# Shaping a Minibinder for a DUF5619 Protein

A tryptophan marks the binding site on the target, a DUF5619 domain-containing protein from an unclassified Cellulosilyticum. Its broad ring supports a loop of our 64-residue minibinder.

Target sequence: MIDKEMFELIKSVEPGANIEIDIKALDGLITLIGKYKGGLQQEGFYNPKSGGWSCYESEGWEPCYEFYFQEEGKRKIYIMQIGWKVEAIRIIK

Starting binder: EGIEFAHLSRKPLTPRSVRRILRAAGIRVRGPIFIEVRPERKDAIVTVDGRRYRIRLAADSLRR

Backbone model:
Amino acid sequence: MIDKEMFELIKSVEPGANIEIDIKALDGLITLIGKYKGGLQQEGFYNPKSGGWSCYESEGWEPCYEFYFQEEGKRKIYIMQIGWKVEAIRIIK
Amino acid sequence: EGIEFAHLSRKPLTPRSVRRILRAAGIRVRGPIFIEVRPERKDAIVTVDGRRYRIRLAADSLRR
């Protein structure tokens, strides 16, 4: 999914919604299942090529969208960034 | 408490980020927030209201 599609999807749901997240890990994609905990907001910009972060907009840099996520069955809370490592989001029941 | 925290964002941790993730976990934050980033351990130690929390910073350590 592209970053804008993931952003619009997360914007469309309420905190507490069940979601699946595909994350790029060392050995390939992993899928986390859990609850969207809200907090969707732009927190600056990042460079998808270099991984750099800045509070200032620049050509070739993308919005850094953050949100909170709690993994199912674990006491683990994440700050997630759309696009960086997060490759897909799906809403589940 | 047993709650784990992970920071999977290119934005560096700030006191605002810490306040928000702790509140998302249901933890009350009243006083100042102190952050000690430990690059060699790939985490940050947060002290607030006399309590310490560990926030993992490395994306590649999401799974064991």

The binder's first strand pairs, backbone to backbone, with target Arg75, Ile77 and Ile79. The following loop reaches that tryptophan, Trp53, while the first helix faces target Gln41, Glu43 and Tyr68.

However plausible, all structures and binding effects here are predictions, not measurements. Each trial modifies the best design so far, called the parent sequence.

## Trial 1: p.Leu62Met

Problem: What happens when methionine replaces a leucine in the binder's tail?

Solution: Little change is expected, and the parent sequence stays. Leu62 rests against target Ile23, whereas methionine finds no steady partner, suggesting that this contact matters little.

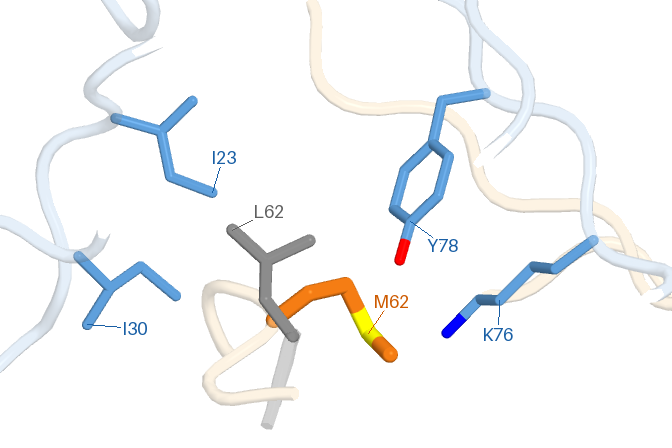
p.Leu62Met near target Ile23 and Tyr78, with the old side chain gray, the new one orange and target residues blue. Only one of the repeated predictions is pictured each time, with dashes for its possible hydrogen bonds; the text counts only contacts that most of the models share.

## Trial 2: p.Arg10Pro and p.Lys11Pro

Problem: How do two prolines fare in the loop after the binder's first strand?

Solution: They are expected to hurt badly. Arg10 lay against target Tyr46, Trp53 and Trp84, and Lys11 formed a salt bridge with Glu43. The variant cannot be placed reliably, perhaps because proline removes these long, charged side chains and constrains the backbone.

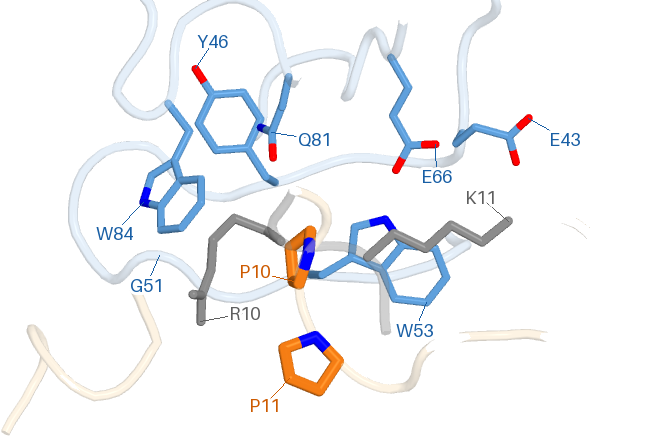
p.Arg10Pro and p.Lys11Pro overlaid on the parent's pose, near target Glu43, Trp53 and Trp84.

## Trial 3: p.Ile3Trp

Problem: What does a large ring do just before the binder's first strand?

Solution: It is expected to help, and Trp3 joins the parent sequence. Isoleucine touched only target Arg75; tryptophan also reaches Gln70 and Ile77, probably burying more surface beside the paired strands.

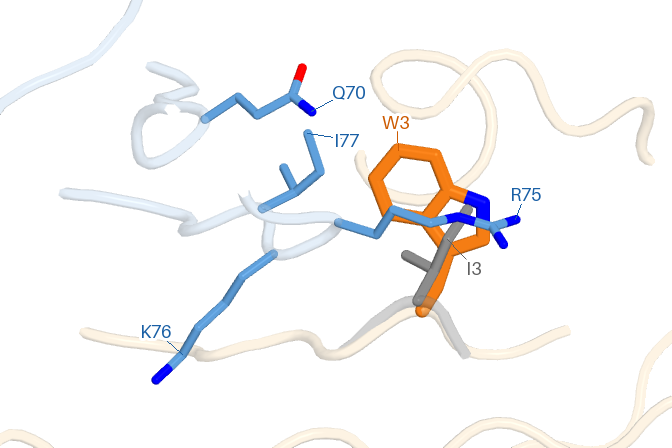
p.Ile3Trp beside target Gln70, Arg75 and Ile77.

## Trial 4: p.Glu4Asp and p.Lys11His

Problem: What if the binder's strand takes a shorter acid and its loop a histidine?

Solution: Expect this to hurt greatly. Glu4 lay along target Lys76, and Lys11 met Glu43 and Trp53. No dependable arrangement emerges now. Shorter reach and histidine's usually neutral ring may both contribute.

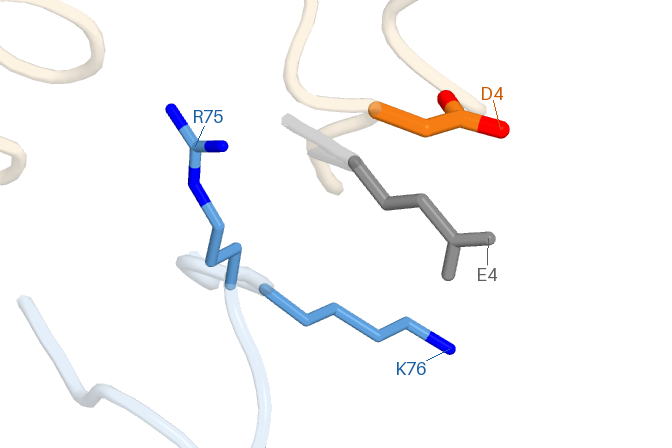
p.Glu4Asp overlaid on the parent's pose, near target Arg75 and Lys76.

## Trial 5: p.Glu4Leu and p.His7Gly

Problem: How does the binder's pairing strand respond to leucine and glycine?

Solution: The pair is expected to hurt severely, leaving the binder's placement uncertain. His7 only grazed target Ile79, but glycine may loosen the strand, while leucine removes a negative charge beside target Lys76.

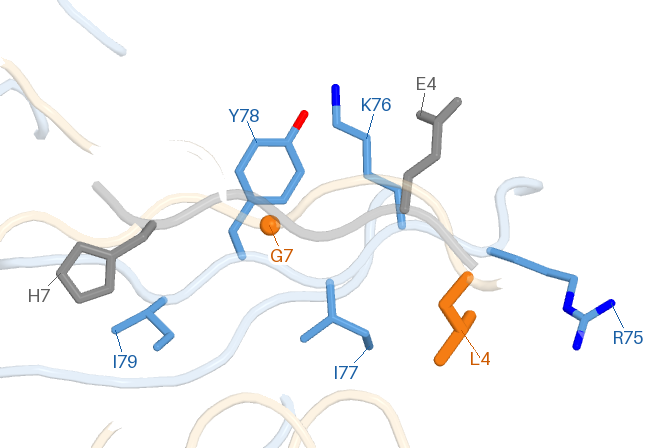
p.Glu4Leu and p.His7Gly overlaid on the parent's pose, along target Arg75 through Ile79.

## Trial 6: p.Leu8Gly and p.Arg16Lys

Problem: What follows from glycine in the binder's loop and lysine in its helix?

Solution: Together they are expected to hurt sharply. Leu8 nestled against target Tyr78 and Met80, and Arg16 paired with Glu43. Glycine gives up that hydrophobic side chain while lysine keeps the charge, but no trustworthy complex results, and neither substitution is tested alone.

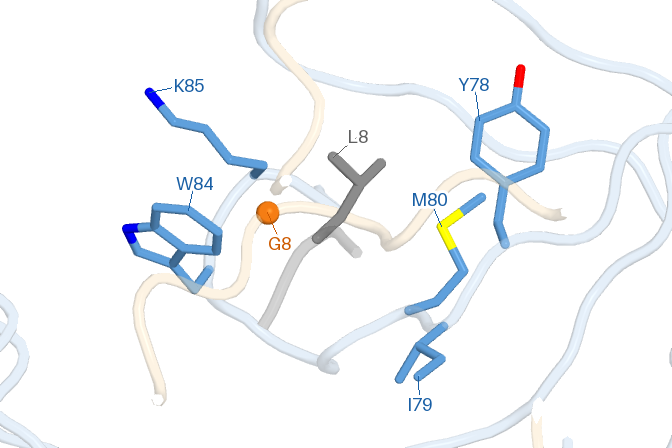
p.Leu8Gly overlaid on the parent's pose, near target Tyr78 and Met80.

## Trial 7: p.Ser17Trp and p.Arg64Tyr

Problem: Suppose the binder's helix and tail each gain a ring. What then?

Solution: This is expected to hurt. Ser17 brushed target Ile79; tryptophan instead meets Gln41 and Glu43, and binder Lys11 switches its salt bridge from Glu43 to Glu66. Tyr64 loses arginine's bridge to target Glu71 and gains no lasting contact. Either disturbance could be responsible.

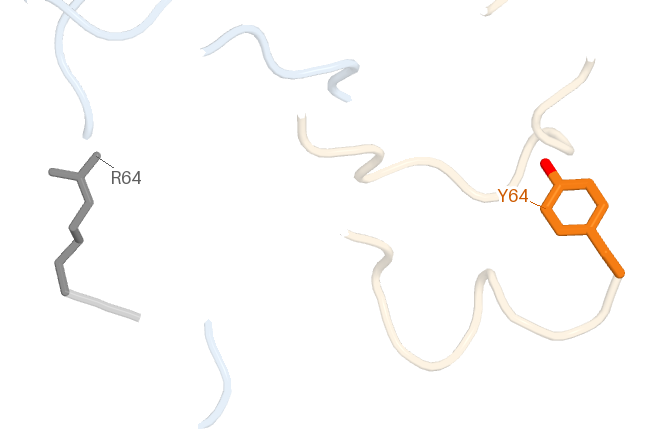
p.Arg64Tyr with the old binder overlaid on the new pose and no target residue near enough to draw.

## Trial 8: p.His7Asn and p.Arg20Trp

Problem: What about asparagine in the binder's strand and tryptophan in its helix?

Solution: Both carry forward, since the combination is expected to help. Asn7 sits more fully against target Ile79 than histidine did. Trp20 gives up arginine's hydrogen bonds and its salt bridge to target Glu43, and covers Gly38, Gly39 and Tyr68. Glycines leave backbone accessible to a flat ring, though the gain cannot be assigned to either substitution.

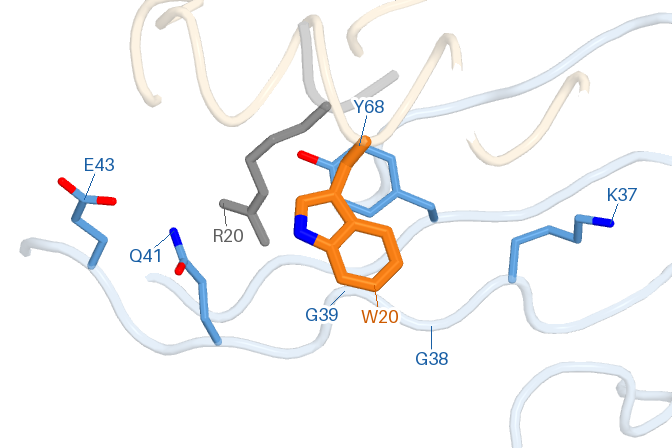
p.Arg20Trp near target Gly38, Gly39, Glu43 and Tyr68.

## Trial 9: p.Trp20Phe and p.Ala59Ser

Problem: Does a smaller ring there, with serine in the binder's tail, change anything?

Solution: The expected effect is neutral, so neither is kept. Phenylalanine covers the same target patch plus Lys37, apparently standing in for tryptophan. Ser59 loses only a faint contact with target Lys85.

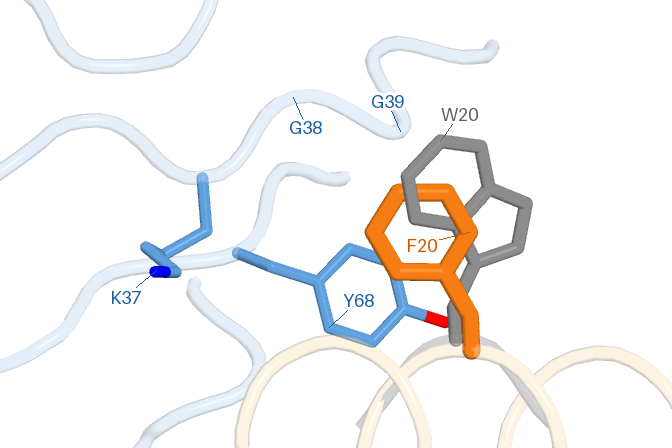
p.Trp20Phe beside target Lys37, Gly38, Gly39 and Tyr68.

## Trial 10: p.Ser17Met and p.Trp20Thr

Problem: How does the binder's helix fare with methionine and threonine?

Solution: They are expected neither to help nor to hurt, and the parent sequence stands. Thr20 keeps target Tyr68 but leaves the glycines, while Met17 settles against Ile79. One change may offset the other.

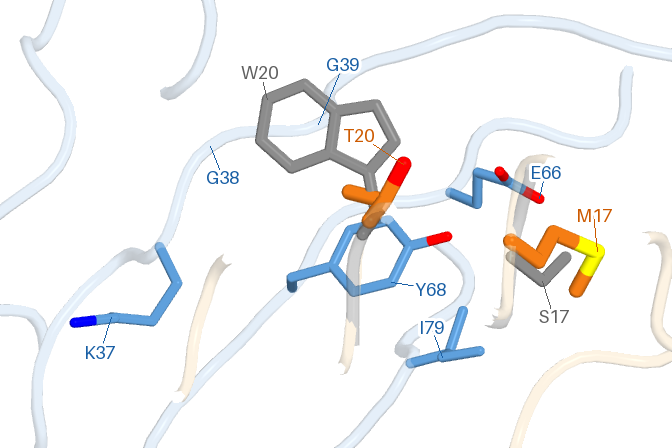
p.Ser17Met and p.Trp20Thr near target Gly38, Gly39, Tyr68 and Ile79.

## Trial 11: p.Ser17Asp and p.Arg63Tyr

Problem: What comes of an acid in the binder's helix and tyrosine in its tail?

Solution: No real difference is expected, and neither is adopted. Asp17 hydrogen-bonds to target Tyr68 but approaches the similarly charged Glu66. Position 63 trades a salt bridge with target Asp27 for contact with Leu26. Gains and costs plausibly cancel.

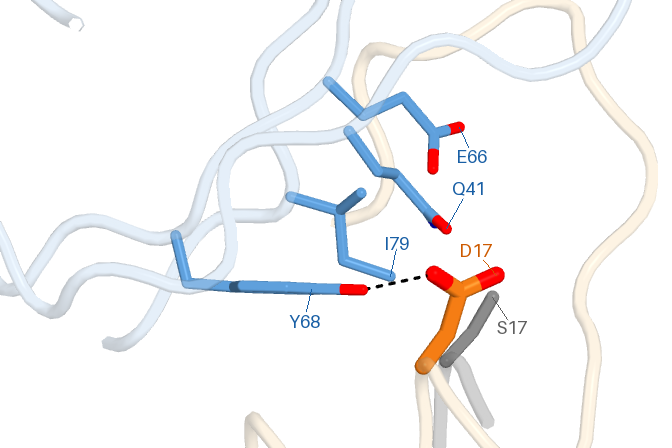
p.Ser17Asp among target Glu66, Tyr68 and Ile79.

## Trial 12: p.Lys11Arg

Problem: Does it matter which positive side chain occupies this binder loop position?

Solution: Predicted binding holds level, so lysine stays. Both residues touch target Glu43, Trp53 and Glu66. Arginine keeps only the Glu66 salt bridge, which apparently suffices.

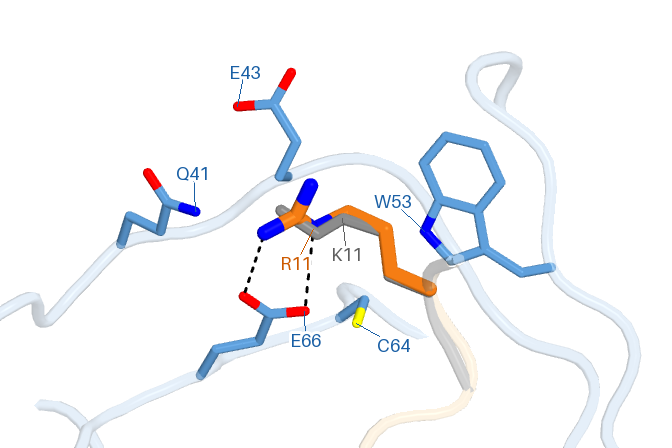
p.Lys11Arg beside target Glu43, Trp53 and Glu66.

## Trial 13: p.Ser17Asp and p.Ala25Tyr

Problem: What if aspartate is paired with tyrosine farther along the binder's helix?

Solution: The pairing is expected to hurt a great deal. Asp17 repeats its contacts from trial 11. Where alanine skimmed target Ile77, Tyr25 presses against Arg75 and Ile77 and bonds to the target's backbone, while binder Trp3 loses its packing. The likely cause is tyrosine displacing tryptophan.

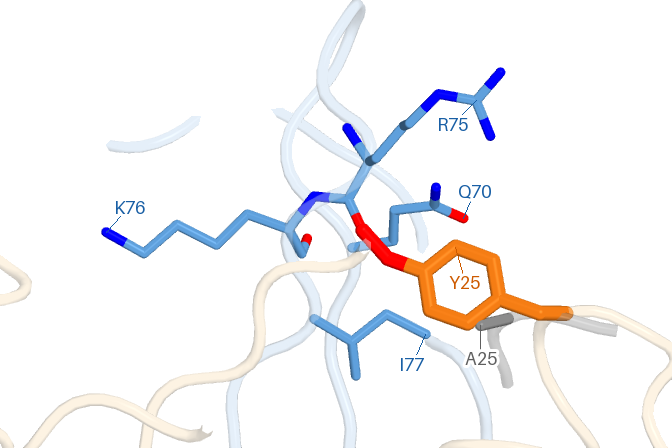
p.Ala25Tyr near target Gln70, Arg75, Lys76 and Ile77.

## Trial 14: p.Ala6Leu and p.Ser61Gly

Problem: Where do leucine in the binder's strand and glycine in its tail lead?

Solution: These are expected to help, and both enter the parent sequence. Leu6 preserves the strand pairing and extends alanine's contact with target Tyr78 to Lys76. Gly61 loses a backbone hydrogen bond to Lys76, but binder Ala59 and Leu62 gain bonds to target Trp84 and Leu26, respectively. Fuller packing, a resettled tail or both may explain it.

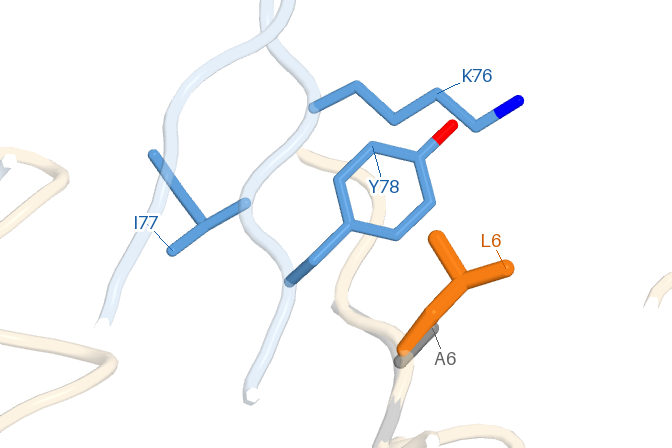
p.Ala6Leu against target Lys76, Ile77 and Tyr78.

## Trial 15: p.Phe5Met and p.Arg64Tyr

Problem: What happens when the binder's strand exchanges a ring for methionine and its tail takes tyrosine?

Solution: Expect them to hurt heavily. Phe5 leaned on target Ile77, and Arg64 on Ile30; the variant has no convincing placement. Flexible methionine may support the strand poorly, but Tyr64 also featured in an earlier setback.

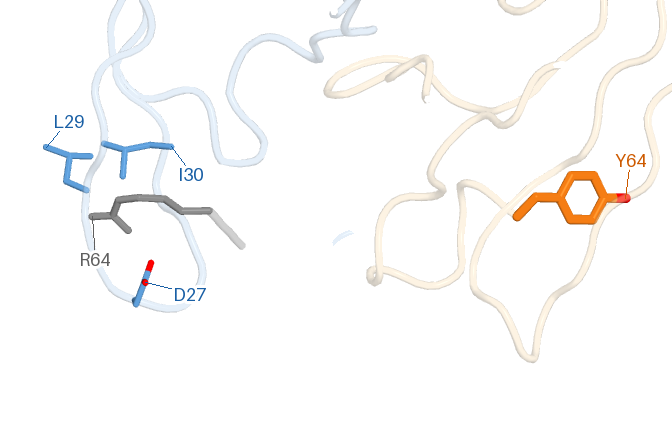
p.Arg64Tyr overlaid on the parent's pose, near target Asp27, Leu29 and Ile30.

## Trial 16: p.Glu4Arg and p.Asn7Gln

Problem: How do a reversed charge and a longer amide affect the binder's strand?

Solution: They are expected to hurt markedly. Glu4 and Asn7 lay against target Lys76 and Ile79. Arginine might be repelled by target Arg75 and Lys76, but the modelled complex is too uncertain to tell.

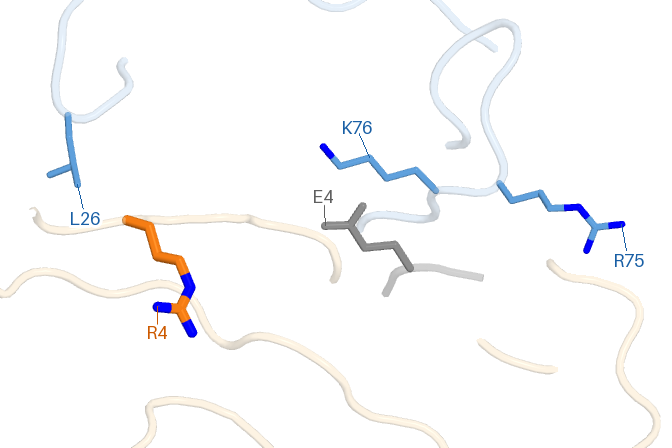
p.Glu4Arg overlaid on the parent's pose, near target Leu26, Arg75 and Lys76.

## What does this target want?

The best design comes from trial 14 and carries p.Ile3Trp, p.Ala6Leu, p.His7Asn, p.Arg20Trp and p.Ser61Gly. It is predicted to be far better than the start, with a confidently modelled interface.

Final binder: EGWEFLNLSRKPLTPRSVRWILRAAGIRVRGPIFIEVRPERKDAIVTVDGRRYRIRLAADGLRR

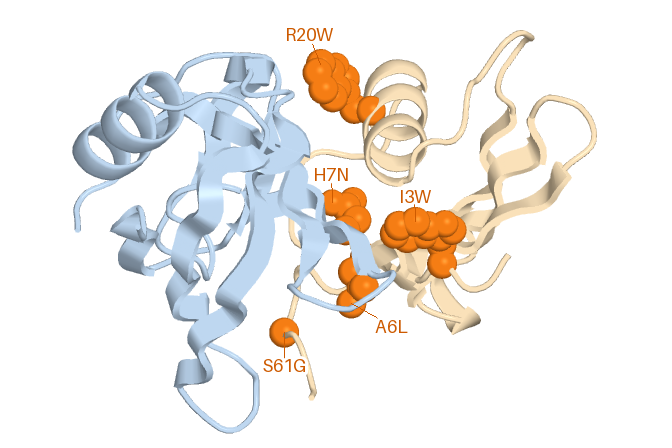
The final complex, with the target pale blue, the binder pale orange and substituted side chains as orange spheres.

The predictions favor a binder strand paired along target Arg75 to Ile79 and furnished with substantial hydrophobic side chains: Trp3, Phe5, Leu6 and Leu8. Only Trp3's benefit is isolated. Acidic Glu4 and the small amide Asn7 complete this stretch.

In the binder's loop, they favor retaining Arg10 near target Trp84 and a long positive residue at position 11, beside Trp53 and Glu66. An aromatic ring at binder position 20 suits the target's glycines and Tyr68, although threonine paired with Met17 does about as well. The tail accepts several substitutions, with Gly61 part of a favored pair.

The predictions discourage prolines at binder positions 10 and 11, glycine at 7 or 8, replacing Glu4 or Phe5, tryptophan at 17, tyrosine at 64, and bulk at 25 that competes with Trp3. Each warning comes from paired substitutions, so individual blame remains uncertain.